# Fitting a minibinder to the loops of a DUF192 protein

How does a small protein grip a surface made mostly of loops? This site on a DUF192 domain-containing protein from Gammaproteobacteria mixed aromatic rings, charged side chains and exposed backbone groups. A binder had to cover the greasy parts while compensating polar groups for the water it displaced.

The target sequence: MGRWSSLLALLVATAATADACEPAESLMQLPETQIVLENAAGTRHNIMVRVATGREARATGFQGVCPDVVRDMAILFIFPGQYFGSFHMHNVLAPLDIAFADESGRVLAVKTMALYQPGQTSPTYEPGGPFVYALEAAAGRLRMLLGGSLGGRLLVPQGARQ

The starting minibinder, 85 residues long: NKDLPKDEWRYDANGVDDVDGEVTPESVKEILKKIKKLLKKLKEKIKAGGPDVERYKRKYKFYKQKYKEYQALYKELLKEEKKKQ

Modelled complex:
Amino acid sequence: MGRWSSLLALLVATAATADACEPAESLMQLPETQIVLENAAGTRHNIMVRVATGREARATGFQGVCPDVVRDMAILFIFPGQYFGSFHMHNVLAPLDIAFADESGRVLAVKTMALYQPGQTSPTYEPGGPFVYALEAAAGRLRMLLGGSLGGRLLVPQGARQ
Amino acid sequence: NKDLPKDEWRYDANGVDDVDGEVTPESVKEILKKIKKLLKKLKEKIKAGGPDVERYKRKYKFYKQKYKEYQALYKELLKEEKKKQ
Repeated sequence: MGRWSSLLALLVATAATADACEPAESLMQLPETQIVLENAAGTRHNIMVRVATGREARATGFQGVCPDVVRDMAILFIFPGQYFGSFHMHNVLAPLDIAFADESGRVLAVKTMALYQPGQTSPTYEPGGPFVYALEAAAGRLRMLLGGSLGGRLLVPQGARQ
Repeated sequence: NKDLPKDEWRYDANGVDDVDGEVTPESVKEILKKIKKLLKKLKEKIKAGGPDVERYKRKYKFYKQKYKEYQALYKELLKEEKKKQ
């Protein structure tokens, strides 16, 4: 009786037409640590970050991540050494703030990155020189915590680089 | 699970990370190859000119110095490898 329960016509409808964002399962797998953001006035804020030290994690970042998840998360990109390059917003679904810092944690720049619409010239974002850290969070968040001026610092635990 | 294509990375895939993992003659040789390729591209961009030329010159100078440092490290690692044999 239960082996052939075909009384319900199962409509296998794949929702292939909806734009799906990801709940960031891969980001949830990254190590989490607390860092301190110190603004130019010396005010300190503790935030939790997901640490991206591997090439794959850095390459992925917030791509495809649902805006609700982006709102509540921060990614600390840690490069193995000084890196001279730029970030873009391809496949990112929410606007972001980015803070670039050198090896000592000195903030080099804080920028707000708007959503990228495919078919436009792709903006890139950089501090104009080499950096070791890039911290990403939802737009407005890092500007609020670090201020809009130079003189900020990221205080990163020594173990986070592993 | 495959790495993302380099044109889908969140940052400039043509920039060069330092060694990600163990420092060996092989990993340093791979970094040297990447830096040499980048220096070639930067030289062409500098020759072409344009509004970003000063940034390309700074980037070229930075990676030219990094190439020299890794080249010296490579030679040192090969020397240490011979001593352990």

All structures and binding effects described here were computed, not measured. Each step made replacements in the running best, initially the starting design.

## The binder's loop and second helix

In step 1, predicted binding by the p.Arg10Glu variant trailed that of the running best. The binder's Arg10 had lain against target Ala59, Gln63, Phe87 and Val92, hydrogen-bonded to the target backbone and formed a salt bridge with target Glu136. Glutamate found no lasting partner, and the pose shifted. An acid was probably a poor match for a niche that already held one.

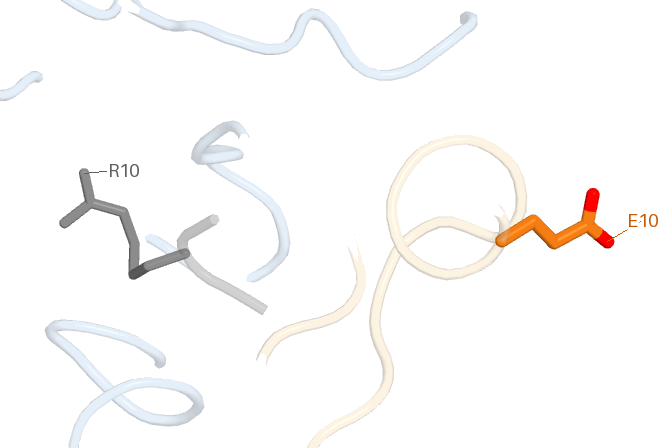
Close-up of p.Arg10Glu with the old binder laid onto the new pose, old side chain gray and new orange; no target residue (blue elsewhere) is near enough to draw. Only one of the repeated predictions is pictured each time, with dashes for its possible hydrogen bonds; some don't hold up in repeat predictions, and the text doesn't count them.

Once p.Asp20Gln/p.Phe62Tyr was introduced in step 2, the modelled interaction weakened. Binder residue 20 traded a hydrogen bond to the backbone of target Arg55 for packing against target Pro80. In the binder's second helix, Tyr62 kept target Phe84 and Pro130 but lost Gln82. Either replacement could have been responsible.

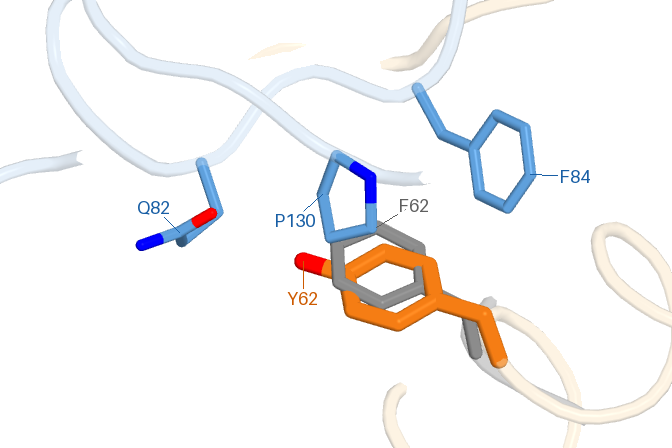
The p.Phe62Tyr replacement beside target Gln82, Phe84 and Pro130.

Once p.Leu4Ala/p.Val16Met was made in step 3, predicted binding was roughly preserved. Alanine gave up leucine's packing against target Ala59 and Thr60, and methionine lost valine's glancing touch on target Tyr83. Neither original side chain seemed essential.

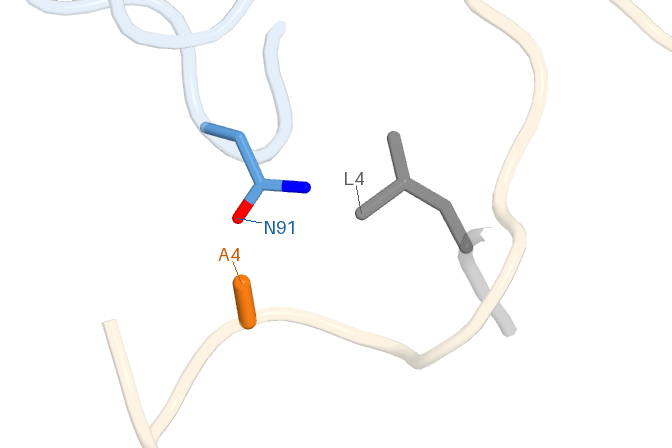
The p.Leu4Ala replacement near target Asn91, with the old binder overlaid on the new pose.

Step 4 flagged p.Tyr11Asp as probably looser than the running best in the model. The binder's tyrosine had nestled among target Arg58, Phe79, Tyr83 and Phe87, hydrogen-bonding to the arginine. Aspartate merely grazed target Tyr83 and Ser86. New salt bridges elsewhere apparently could not make up for taking a ring off this largely aromatic patch.

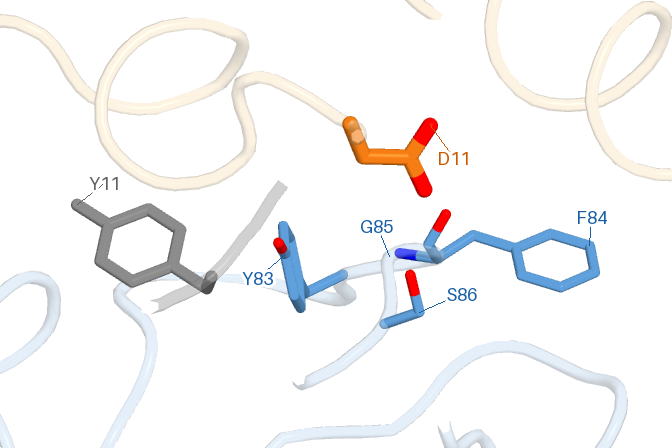
The p.Tyr11Asp replacement near target Tyr83, Phe84, Gly85 and Ser86, with the old binder overlaid on the new pose.

In step 5, computed binding by the p.Tyr11Phe/p.Lys66Arg variant resembled that of the running best. Phenylalanine covered the same patch, plus target Ala59, without the hydrogen bond to target Arg58. Arginine kept lysine's bond to the backbone of target Gln82. At binder position 11, the ring seemed to matter more than the hydroxyl.

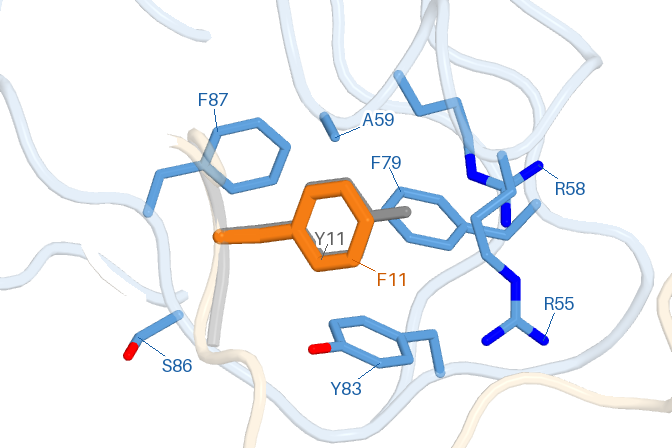
The p.Tyr11Phe replacement among target residues including Arg58, Ala59, Phe79, Tyr83 and Phe87.

## Around target Pro80 and along the binder's helices

Once p.Asp17Asn was introduced in step 6, the predicted interaction persisted at about the same strength. Salt bridges to target Arg55 and Arg58 gave way to a backbone hydrogen bond to the latter and packing against target Phe79, Pro80 and Tyr83. These gains may have offset the lost charge.

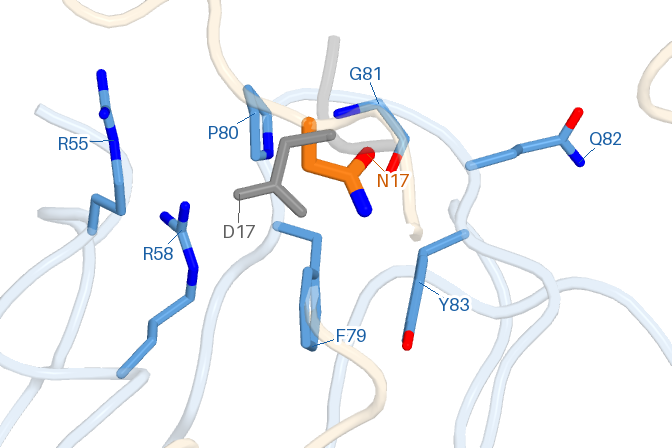
The p.Asp17Asn replacement with target Arg55, Arg58 and Phe79 through Tyr83.

With p.Asp18Asn/p.Phe62Met in step 7, modelled binding was undermined. The binder's Asn18 added a hydrogen bond to the backbone of target Gln82, while methionine retained phenylalanine's partners, target Gln82, Phe84 and Pro130. Binder Leu4 left target Ala59, but that also happened in neutral steps. The contacts did not explain the decline.

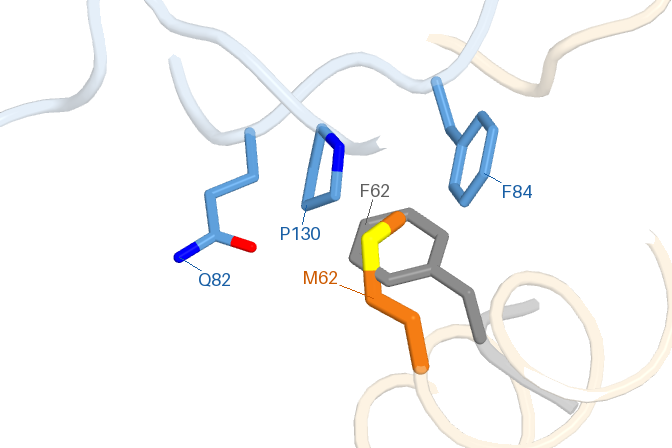
The p.Phe62Met replacement against target Gln82, Phe84 and Pro130.

Step 8 flagged p.Val28Thr/p.Ile31Asn as probably indistinguishable from the running best in predicted binding. Both positions lay in the binder's first helix and had no persistent contact with the target before or after, which may be why the interface tolerated polar side chains there.

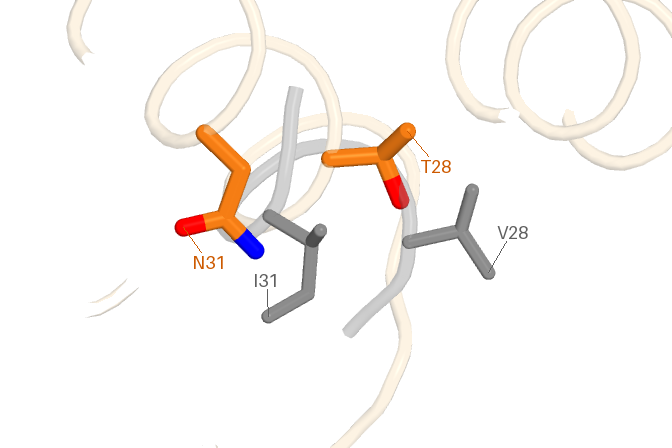
Close-up of p.Val28Thr/p.Ile31Asn, with no target residue near enough to draw.

In step 9, expected binding by the p.Asp18Met variant was close to that of the running best. Aspartate had rested on target Pro80 and hydrogen-bonded to the backbone of target Gly81, whereas methionine only brushed the proline. That hydrogen bond appeared dispensable.

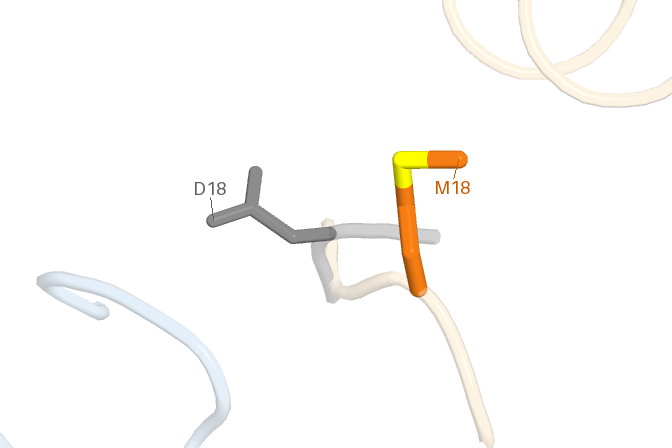
The p.Asp18Met replacement, with the old binder overlaid on the new pose and no target residue in drawing range.

Once p.Tyr11Phe/p.Phe62Gln was introduced in step 10, the predicted interaction weakened sharply. The binder could not be placed reliably, so its new contacts could not be read. Since Phe11 had been tolerated in step 5, suspicion fell on swapping the ring beside target Phe84 and Pro130 for polar glutamine, though that replacement was never tested alone.

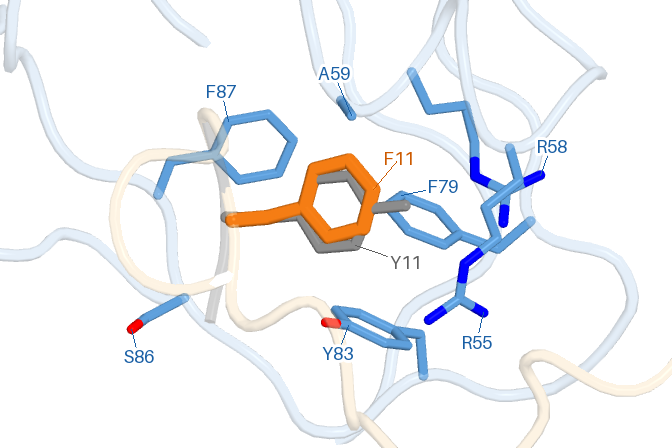
The p.Tyr11Phe replacement with target residues including Arg58, Phe79, Tyr83 and Phe87.

## Along target Phe84 to Asn91

Once p.Asp12Ile was made in step 11, computed binding stayed much as in the running best. Binder residue 12 hydrogen-bonded to target Tyr83 and Ser86 through its backbone, and isoleucine kept those bonds. The acidic side chain apparently contributed little.

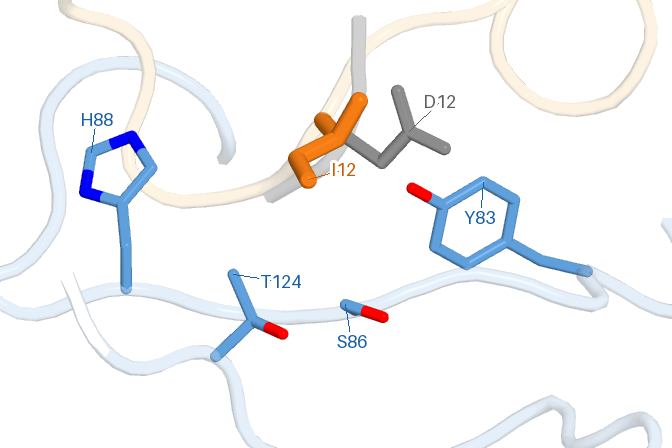
The p.Asp12Ile replacement beside target Tyr83, Ser86, His88 and Thr124.

Step 12 flagged p.Asp12Pro as probably far tighter in the model, and this variant became the running best. Proline, which has no backbone NH, lost the backbone pairing with target Ser86. However, it kept the bond to target Tyr83 and settled against target Phe87 and His88, while binder Asn14 picked up a hydrogen bond to that serine. Because isoleucine had made little difference, greasiness alone was an unlikely explanation. Proline's ring may have fitted better, or stiffened the loop in a useful shape.

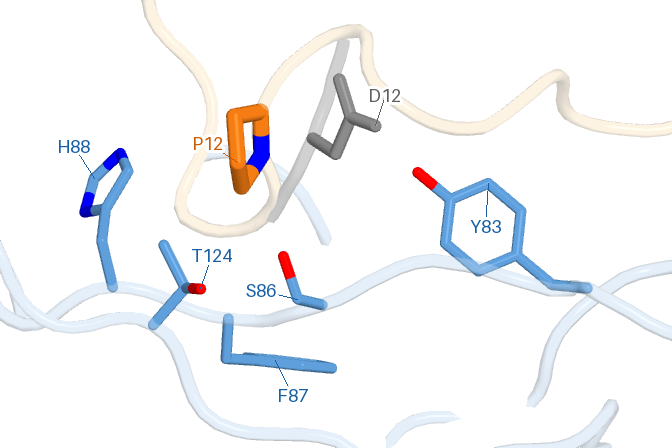
The p.Asp12Pro replacement beside target Tyr83, Ser86, Phe87, His88 and Thr124.

In step 13, predicted binding by the p.Leu4Val/p.Glu8Met variant resembled that of the running best, which now carried Pro12. Both original residues had only skimmed the target in that design. Valine reached target Asn91, and methionine lay against target His90 while its backbone bonded to target Gln63. These additional contacts brought no clear benefit.

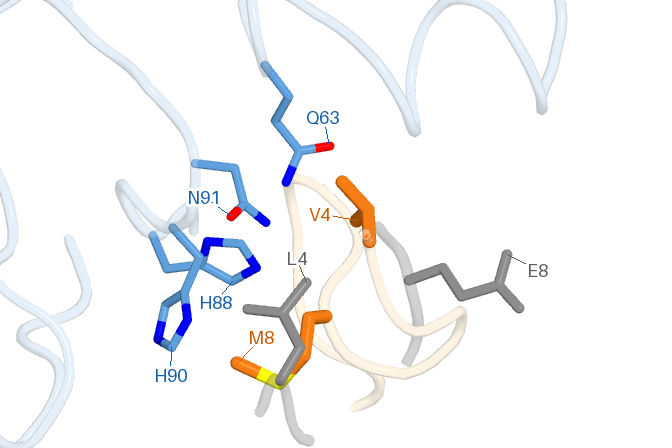
The p.Leu4Val/p.Glu8Met replacements with target Gln63, His88, His90 and Asn91.

Once p.Glu8Gln/p.Tyr63Trp was introduced in step 14, the modelled interaction weakened greatly. Glutamine, like glutamate, scarcely met target Gln63. Tryptophan kept tyrosine's hydrogen bond to the backbone of target Phe84 but moved its packing from that residue to target Tyr83, and the binder's loop contacts rearranged. The larger ring may have unsettled the fit, although the two replacements were not separated.

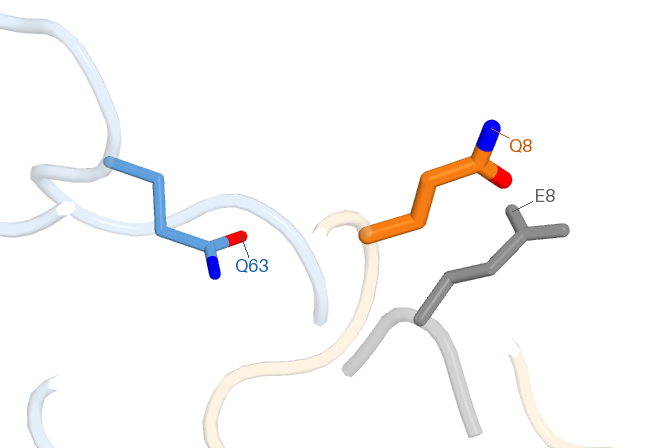
The p.Glu8Gln replacement near target Gln63.

## The niche at target Glu136 and its surroundings

Once p.Arg10Glu/p.Tyr11Arg was made in step 15, the predicted interaction was strengthened, and both replacements joined Pro12 in the running best. The pose shifted, with the loop effectively sliding along by one residue. Binder Arg11 inherited the contacts of Arg10, including backbone pairing with target Ala59 and His88 and the salt bridge to target Glu136. Binder Pro12 took over tyrosine's patch on target Arg58, Phe79, Tyr83 and Phe87, and binder Glu10 formed a salt bridge with target Arg55.

The contrast with step 1 was instructive. There, p.Arg10Glu had removed the arginine with no substitute beside it. Here a neighbor supplied one and proline covered the aromatic patch, so the gain probably depended on the combination.

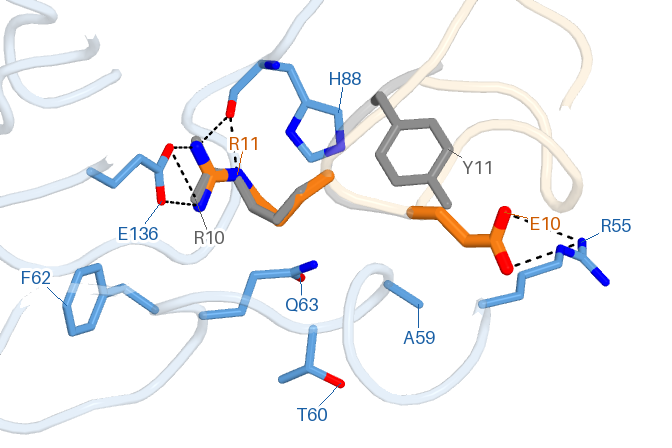
The p.Arg10Glu/p.Tyr11Arg replacements among target residues including Arg55, Ala59, Gln63, His88 and Glu136.

Step 16 flagged p.Arg11Thr/p.Phe62Trp as probably far looser than the running best in the prediction. Threonine touched only target His88, giving up the bridge to target Glu136, and binder Glu10 lost its own salt bridge. Tryptophan kept phenylalanine's partners. The missing arginine was the likelier cause, but a cost from the bulkier ring could not be excluded.

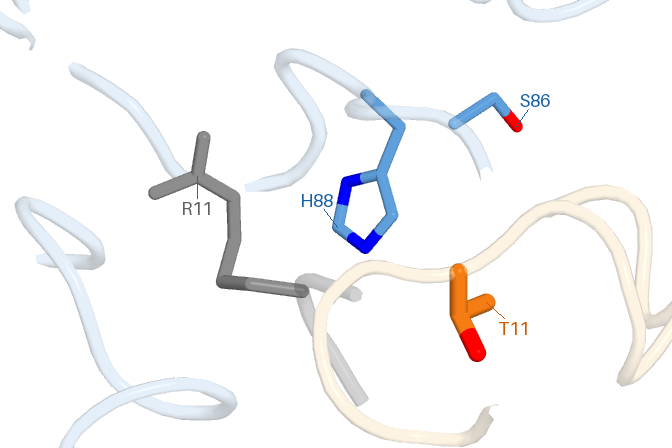
The p.Arg11Thr replacement near target Ser86 and His88, with the old binder overlaid on the new pose.

In step 17, computed binding by the p.Val19Tyr variant fell far behind that of the running best. Both side chains only grazed target Pro80, so direct contact offered no explanation. Elsewhere, binder Arg11 lost its packing against target Phe87, and binder Ala13 and Asn14 lost hydrogen bonds to target Ser86. Accommodating tyrosine may have distorted the loop.

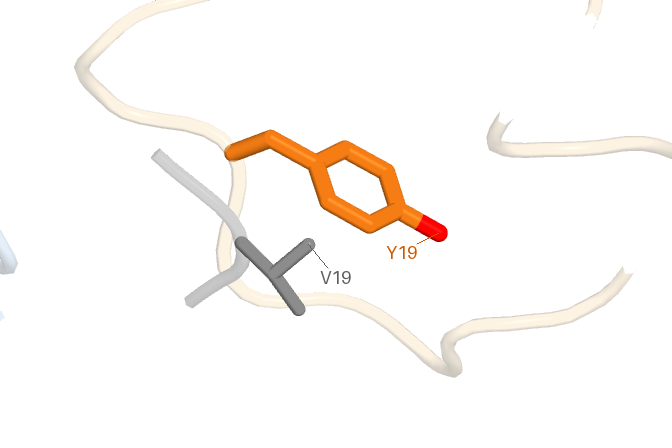
Close-up of p.Val19Tyr, with no target residue near enough to draw.

## The whole interface

The best design overall came from step 15 and carried p.Arg10Glu/p.Tyr11Arg/p.Asp12Pro. It was predicted to bind far better than the starting design, with a confidently modelled interface.

Its sequence: NKDLPKDEWERPANGVDDVDGEVTPESVKEILKKIKKLLKKLKEKIKAGGPDVERYKRKYKFYKQKYKEYQALYKELLKEEKKKQ

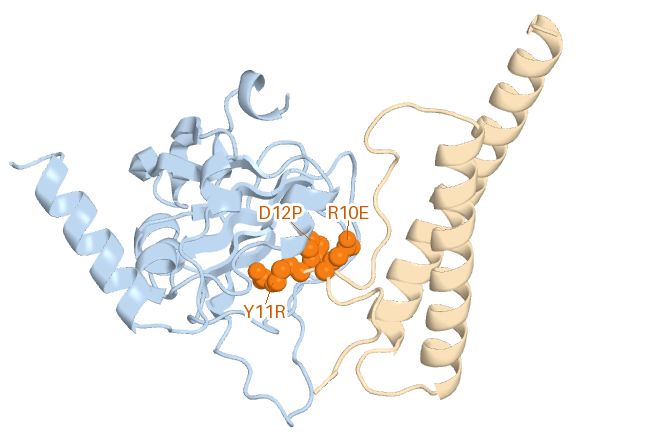
The final complex, with the target pale blue, the binder pale orange and the side chains of p.Arg10Glu/p.Tyr11Arg/p.Asp12Pro as orange spheres.

The predictions favored a binder loop that delivered an arginine to target Glu136 while pairing its backbone with target Ala59 and His88. Next to it, they favored a nonpolar ring over target Phe79, Tyr83 and Phe87. Binder Arg11 and Pro12 finally filled those roles, flanked by an acid at position 10 facing target Arg55 and by Ala13 and Asn14 bonding to target Ser86. On the second helix, they favored keeping the aromatic Phe62 and Tyr63 against target Phe84: every variant altering either fared worse, though each also carried another replacement.

Binder positions 4, 16, 17, 18, 28 and 31 tolerated at least some change. The predictions argued against leaving the niche without an arginine, putting a short acid on the aromatic patch, or placing a bulky tyrosine at binder position 19, where a residue that hardly met the target still seemed to shape the loop.